Client: One arginine stands out at this target site. It is the only positively charged residue in a patch made mostly of alanines and leucines, with a few acids around the edge. The target is a VOC family protein from Gemmobacter fulvus, and the binder is a nanobody. The sequences are these.

Target: MACLGYTCIGTNDFDHALGFYDPFFAAMGGKRLMPTPNGILYALETGAAIMVVRPYDGERATPGNGTMLAFRVAERREVAALHALALSLGGSCAGAPGPRAEWGEFAYLRDLDGNKLAIFHRPQKAA
Starting nanobody: QVQLVETGGGSVQAGDSLTLSCAASERISSFYYMGWYRQVPGKEREPVAALNIKTGTTNYADSVEGRFTISRDNAKNTMYLRMSSLKPEDTAVYYCAAFVLYKKRGLYDYWGQGTQVTVSS

Co-folded model of the target and the binder:
């Protein structure tokens, strides 16, 4: 039985990236879990882990066209709140908060290195 | 329920200074972040300045850095935006925002009604 252990987000300016992700993840109930050789590992309350990292090969980090990290939040209102907070932290809008058909509320943004992130809330199905 | 009221908007000329105030209905010392946003008709609302309440750390949009200063007075429950060297491009409706992080309920955002700032050349 396997599960996703962690994901990586690359940065070209580590201190600026931490200035973004420290408050962004804290607002989602996350925190720094531990340093790593090339970065910092964050953990969310659910156990999901995200590493903010300097590129392993020493080359410039790129956002990776077609990749995106999506963060599920517990309440619909958090989608717009976290999107607005992320913009005030220096992120940029990649899609304003709004419904996406019957999939729930979604918002999209890019971090300081251009990495694409989504924040979404999915209605809970009755059992 | 946090209520925010902006005051201090108005019409000024390029190069002038103006200070906006945001009065909060609850103690701002318990907030997570506060900030100023602005909106030009037909465009999306954009961040201007943000303040981490616990640490005092500030963040500014590139277009206003060096000209605008965010601050607060906890005793008066008020946040400020001091705007100097104003340009016609700063013309917008300015909104204050408060972000409150509740231990079990997560992040809440609260917004004022907005105050108009108009800068003539």
């Amino acid at each position: 039985m396997a599960c996703l252990g962690y994901t990586c987000i690359g940065t070209n300016d580590f201190d600026h990236a931490l200035g973004f992700y420290d408050p962004f993840f804290a607002a989602m109930g996350g925190k720094r879990l531990m340093p790593t050789p090339n970065g910092i590992l964050y953990a969310l309350e659910t156990g999901a882990a995200i590493m903010v990292v300097r590129p392993y090969d020493g080359e410039r980090a790129t956002p990776g066209n077609g990749t995106m990290l999506a963060f599920r939040v517990a309440e619909r209102r958090e989608v717009a709140a976290l999107h607005a907070l992320a913009l005030s932290l220096g992120g940029s809008c990649a899609g304003a908060p709004g419904p996406r058909a019957e999939w729930g509320e979604f918002a999209y943004l890019r971090d300081l290195d251009g990495n694409k992130l989504a924040i979404f809330h999915r209605p809970q199905k009755a059992a | 329920q946090v209520q925010l009221v902006e005051t201090g908007g108005g019409s000024v000329q390029a190069g002038d200074s103006l200070t906006l105030s945001c009065a909060a209905s609850e103690r701002i010392s318990s907030f997570y972040y506060m900030g100023w946003y602005r909106q030009v008709p037909g465009k999306e609302r954009e961040p201007v300045a943000a303040l981490n309440i616990k640490t005092g750390t500030t963040n500014y949009a590139d277009s206003v850095e060096g000209r605008f200063t965010i601050s607060r007075d906890n005793a008066k429950n008020t946040m400020y935006l001091r705007m100097s060297s104003l340009k016609p491009e700063d013309t917008a409706v300015y909104y204050c925002a408060a972000f409150v992080l509740y231990k079990k309920r997560g992040l809440y955002d609260y917004w004022g009604q907005g105050t108009q700032v108009t800068v003539s050349s």

Client: How are the residues numbered, and what is the evidence?

Consultant: Numbering runs sequentially along each chain, so the nanobody's numbers are not those of a standard antibody scheme. Structures and binding labels here all come from computation, not from the bench, and whether any of these designs really binds is unknown. The arginine is the target's R77. In the starting model, the third binding loop (CDR3) of the nanobody covers it and the greasy helix surface beside it, while CDR1 and CDR2 reach the target's P23, S88 and L89. The starting design is the first incumbent, and each mutant is compared with the incumbent of its moment.

Client: Start with the binder's Y108, in CDR3. Describe the change in predicted affinity resulting from Y108E.

Consultant: Predicted affinity falls sharply, and the incumbent stays. Y108 hydrogen-bonds to the target's R77 and packs against it. With E108, the model no longer settles on a believable way of docking. An acid ought to suit an arginine, so the contacts don't explain the loss.

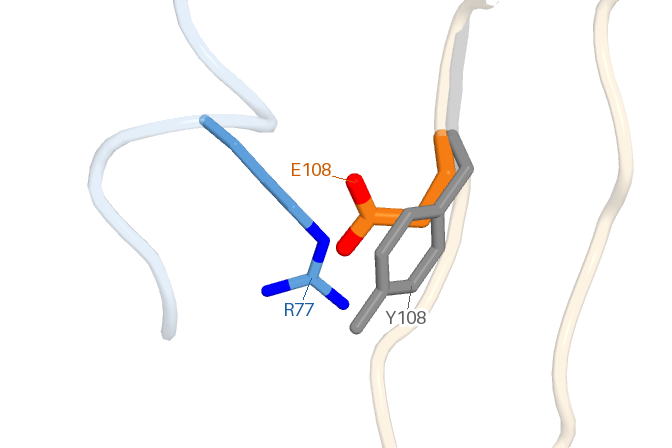
Y108E laid onto the earlier design's pose, with the old side chain in gray, the new one in orange and the target's R77 in blue. These views use one predicted model apiece and draw its polar contacts as dashes; a bond that most other predictions lack is treated as absent in the text.

Client: Next is L101N, also in CDR3. Keep, cut, or indifferent, going by the predictions?

Consultant: Cut; predicted binding worsens by a wide margin. The binder's L101 packs against the target's A27, a small greasy contact. N101 puts a polar amide there, and the predicted docking loses its certainty. A likely reason is that the amide gives up water near A27 and gets little in return. The starting design remains the incumbent.

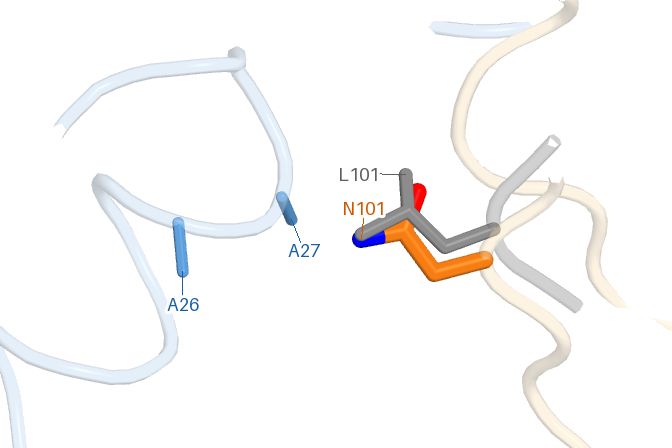
L101N, with the target's A26 and A27.

Client: Back to position 108. Does Y108W compromise predicted recognition of the target?

Consultant: Yes, recognition is badly compromised in the model. Tryptophan keeps an aromatic ring near the target's R77, but it is bulkier than tyrosine and has no hydroxyl. No trustworthy placement comes out, so neither of Y108's contacts with R77 can be counted on. The inference is that a ring alone is not enough here. The incumbent is unchanged.

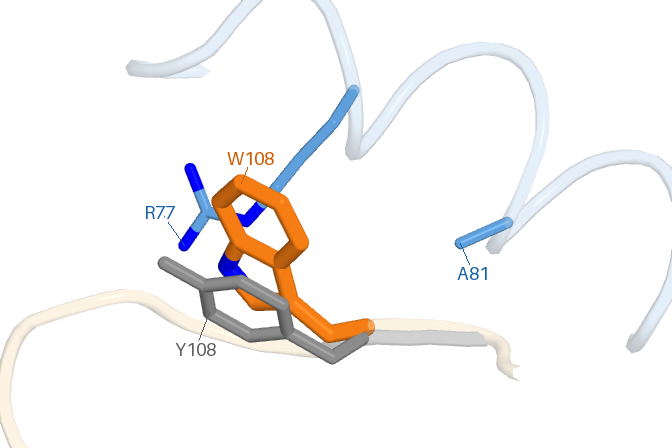
Y108W laid onto the earlier design's pose, with the target's R77 and A81.

Client: Can the Y108Q mutant out-bind the incumbent, as predicted?

Consultant: No, it falls far short in the predictions. Q108 is polar and can hydrogen-bond, but it has no ring to lay against the target's R77, and the modelled complex becomes unreliable. Beside the W108 result, this suggests that the loop, as it stands, uses both the ring and the hydroxyl of Y108. The starting design is still the incumbent.

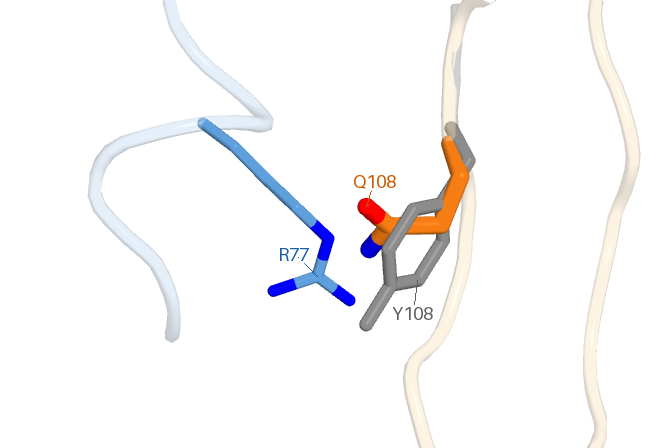
Y108Q laid onto the earlier design's pose, with the target's R77.

Client: Move to CDR2. Describe the change in predicted affinity resulting from T55D.

Consultant: Predicted affinity rises, and T55D is carried forward as the new incumbent. The contacts don't say why. Neither T55 nor D55 has a lasting contact with the target, and elsewhere the binder's Y108 even loses its hydrogen bond to the target's R77, though it still packs there. The gain is best treated as an observation without a mechanism.

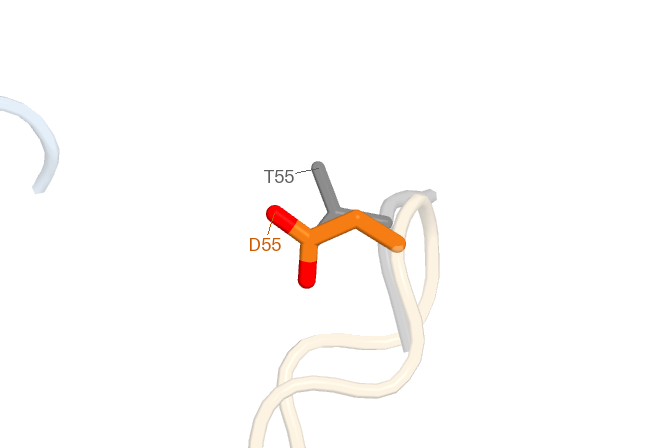
T55D, with no target residue close enough to be drawn.

Client: With D55 in place, Y108E can be asked again. What is the call: keep, cut, or indifferent?

Consultant: Cut; predicted binding again worsens greatly. This time Y108 only packs on the target's R77, so there is no hydrogen bond to give up, yet E108 still leaves the model without a dependable pose. D55 evidently does not make room for this edit. The T55D design stays the incumbent.

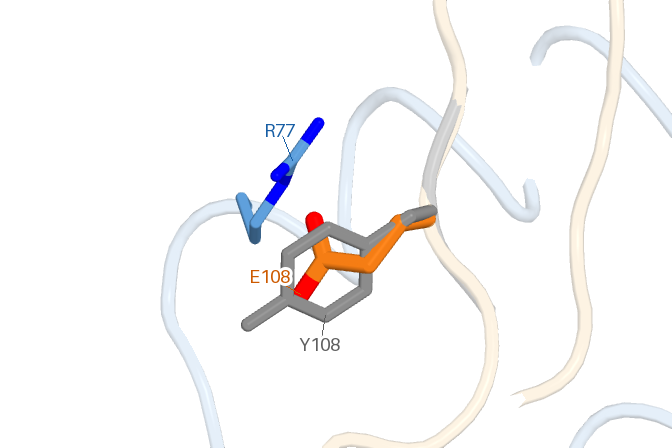
Y108E laid onto the earlier design's pose, with the target's R77.

Client: What about its neighbor in CDR3? Does D109W compromise predicted recognition?

Consultant: Yes, severely, according to the model. In the incumbent, the binder's D109 forms a salt bridge with the target's R77 and packs on the target's A81. W109 is far larger and carries no charge, and the predicted interface falls apart. Crowding is a plausible cause, but the edit changes size and charge together, so this mutant cannot separate them. The incumbent holds.

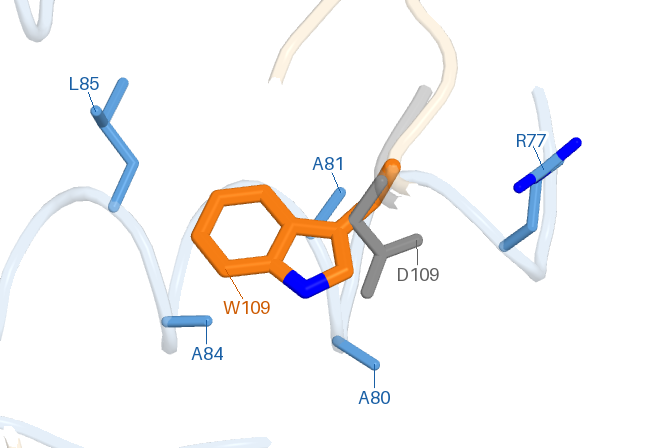
D109W laid onto the earlier design's pose, with the target's R77, A80, A81, A84 and L85.

Client: Can the L107R mutant out-bind the incumbent in the predictions?

Consultant: No, it falls far short. The binder's L107, in CDR3, sits among the target's A27, A81, L82 and L85, the greasiest surroundings in the interface. R107 brings a long charged side chain to a place with no partner for it among those four, and confidence in the docking vanishes. The inferred cause is the cost of burying a charge among greasy residues. T55D remains the incumbent.

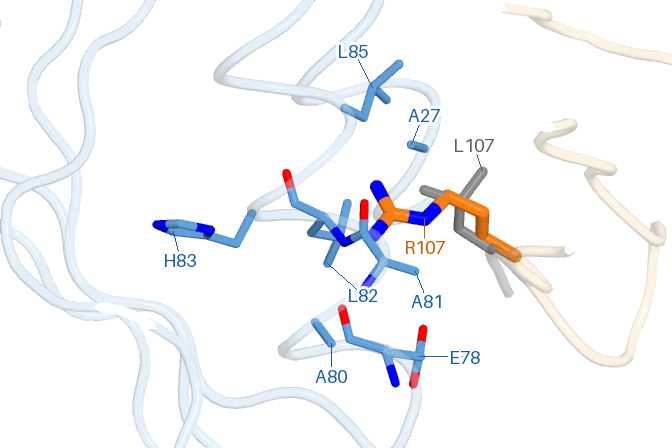
L107R laid onto the earlier design's pose, with the target's A27, E78, A80, A81, L82, H83 and L85.

Client: Describe the change in predicted affinity resulting from A50I, in CDR2.

Consultant: Predicted affinity falls steeply. The binder's A50 packs on the target's S88, and its small size lets the two surfaces come close. I50 is greasy too but much bulkier, and the model finds no pose it can stand behind. Size is the probable problem, since the greasy character is kept. The incumbent does not change.

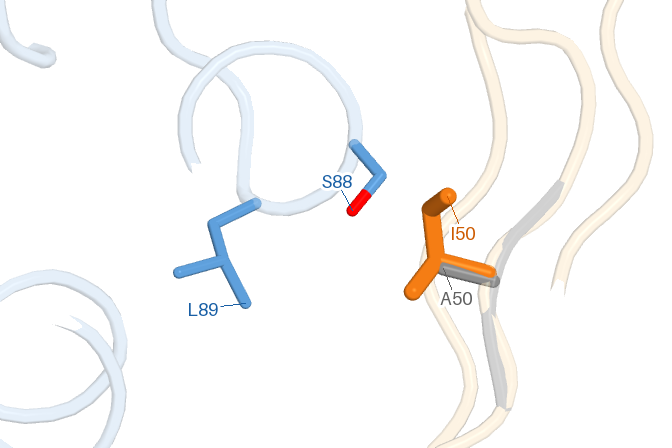
A50I laid onto the earlier design's pose, with the target's S88 and L89.

Client: L107V is a gentler edit than L107R. Keep, cut, or indifferent?

Consultant: Cut; predicted binding is much worse here too. Valine is as greasy as leucine but shorter, and the modelled complex still loses its footing. L107 touches the target's A27, A81, L82 and L85 all at once, and a shorter side chain probably fills that space less well. The T55D design is still the one to beat.

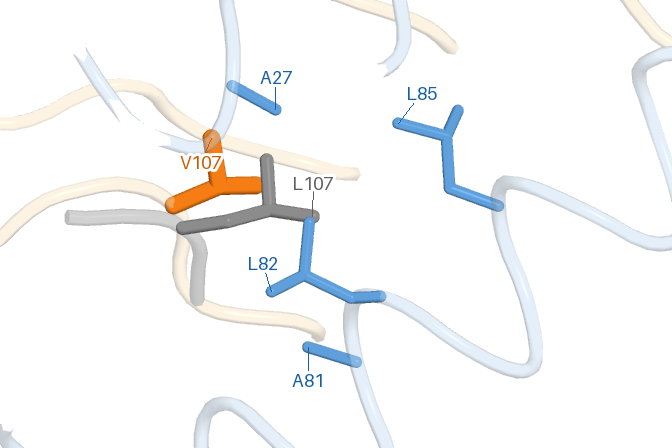
L107V laid onto the earlier design's pose, with the target's A27, A81, L82 and L85.

Client: Does D109A compromise predicted recognition? It removes a charge facing the arginine.

Consultant: No, predicted recognition improves, and the incumbent now carries T55D/D109A. The salt bridge from D109 to the target's R77 is gone, while A109 keeps the packing on the target's A81. The binder's R105 also ends up near R77, like charge facing like, which should not help. One inference is that the salt bridge did not repay the cost of drawing D109 out of water. Small A109 fits where bulky W109 did not.

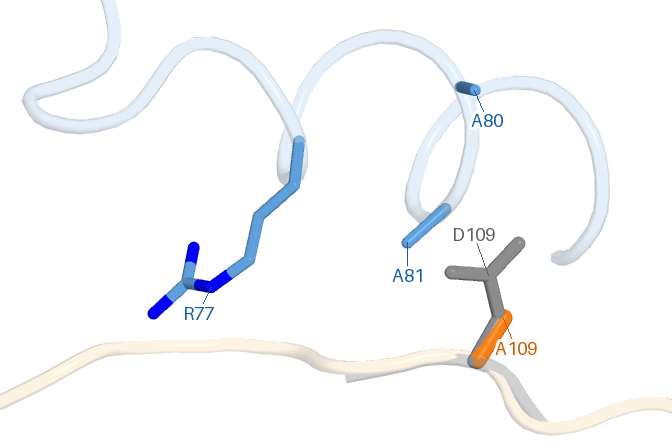
D109A, with the target's R77, A80 and A81.

Client: Can the L101F mutant out-bind the new incumbent, as predicted?

Consultant: No, it ties. F101 still packs on the target's A27, as L101 does, and adds the target's G29. The extra contact brings no predicted gain. Compared with the failure of N101, this suggests that position 101 needs a greasy side chain but is relaxed about which one. L101 stays in the incumbent.

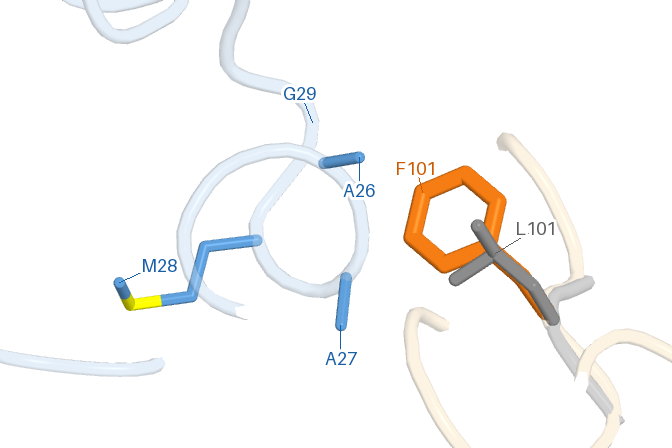
L101F, with the target's A26, A27, M28 and G29.

Client: Describe the change in predicted affinity resulting from N59T, in CDR2.

Consultant: Predicted affinity holds steady. The binder's N59 has only a faint contact with the target's S88 and L89, whereas the side chain of T59 hydrogen-bonds to the backbone of S88. R105 also moves out of its awkward closeness to the target's R77. Both changes look favorable, yet the prediction doesn't move, and the contacts don't show why. The incumbent keeps N59.

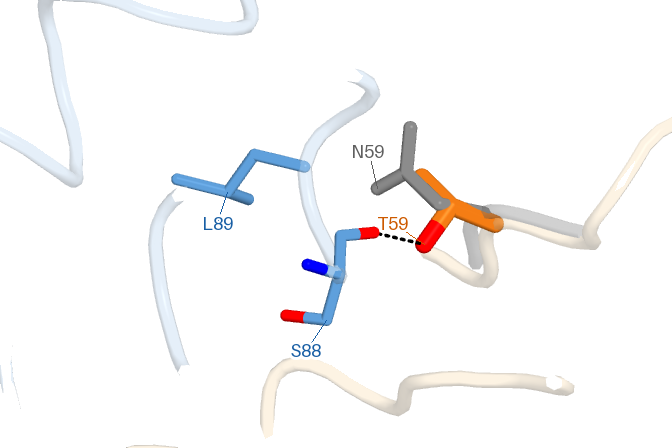
N59T, with the target's S88 and L89.

Client: Y33L, in CDR1, swaps a large ring for a smaller greasy group. What is the predicted call?

Consultant: Indifferent; predicted binding is flat. Y33 packs on the target's P23, L85 and L89, and L33 keeps only L85. Other binder residues adjust: Y32 now packs on L85, Y37 hydrogen-bonds to S88, and the backbone of L107 hydrogen-bonds to R77, while P47 loses its packing on S88. The new contacts probably offset the lost ones. Y33 stays in the incumbent.

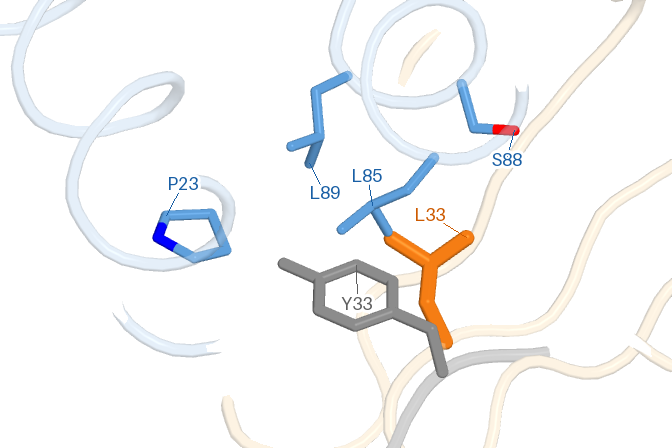
Y33L, with the target's P23, L85, S88 and L89.

Client: Y108E comes up once more, now beside A109. Does it compromise predicted recognition?

Consultant: No, predicted recognition improves, and T55D/Y108E/D109A becomes the incumbent. Y108's hydrogen bond and packing on the target's R77 give way to a salt bridge from E108. The binder's A50 loses its packing on S88, evidently an affordable loss. The same edit failed when D109 was next door, and D109A is the only difference from the second attempt. The inference is that two neighboring acids repel each other, while a single one can pair with R77.

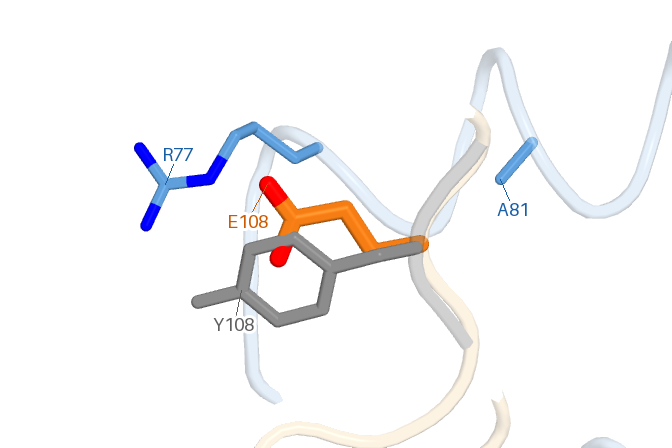
Y108E, with the target's R77 and A81.

Client: Can the L107Y mutant out-bind this incumbent in the predictions?

Consultant: No, it falls far short. Y107 is larger than L107 and carries a hydroxyl into the greasy surroundings of the target's A27, A81, L82 and L85, and the predicted pose can no longer be trusted. With valine too short and arginine charged, tyrosine probably fails on size, polarity or both. The incumbent is unchanged.

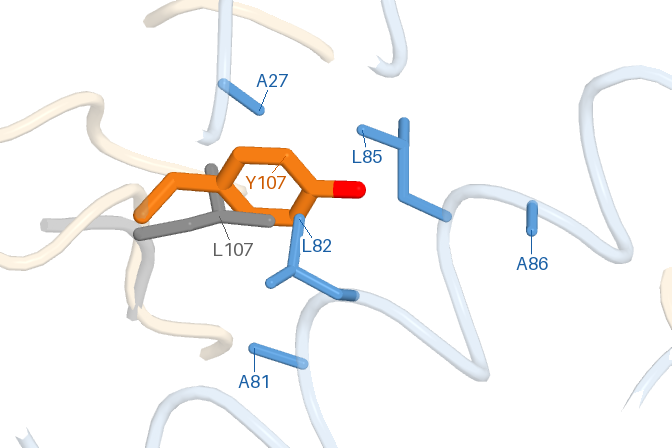
L107Y laid onto the earlier design's pose, with the target's A27, A81, L82, L85 and A86.

Client: Which design is the overall best, then?

Consultant: T55D/Y108E/D109A, which is predicted to bind far better than the starting design, with a confidently modelled interface.

Best design: QVQLVETGGGSVQAGDSLTLSCAASERISSFYYMGWYRQVPGKEREPVAALNIKDGTTNYADSVEGRFTISRDNAKNTMYLRMSSLKPEDTAVYYCAAFVLYKKRGLEAYWGQGTQVTVSS

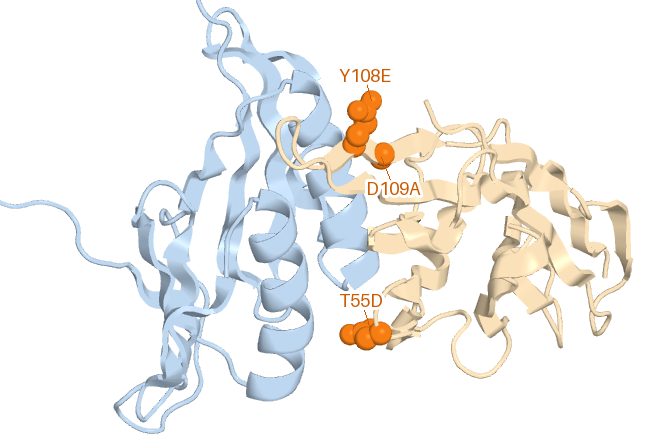
The whole final complex, with the target in pale blue, the binder in pale orange and the side chains that differ from the start as orange spheres.

Client: What does this target want from a binder?

Consultant: The predictions favor a greasy CDR3 core with one well-placed acid. At 107, keep leucine, which fills the space between the target's A27, A81, L82 and L85; shorter, charged and larger aromatic replacements all fail there. At 101, use a greasy side chain against A27: leucine and phenylalanine tie, and asparagine fails.

Treat 108 and 109 as a pair. The favored arrangement is glutamate at 108, facing the target's R77, with small alanine at 109 against A81. Avoid glutamate at 108 while aspartate is at 109, and avoid tryptophan at 109. Tryptophan and glutamine at 108 also fail, but they are tried only beside D109, so their fate beside A109 is open.

In CDR2, keep 50 small, since isoleucine there is predicted to be costly. Aspartate at 55 is favored, though no contact explains it. Positions 33 and 59 are forgiving: leucine and threonine, respectively, change little. Y32, Y37, F99 and W111 also touch the target in the best model, but no edit tests them, so keeping them is the cautious choice.

The broader lesson is that a visible contact is not the same as a predicted gain. Losing D109's salt bridge helps, and T59's new hydrogen bond does not. An edit that fails in one setting can also succeed after its neighbor changes.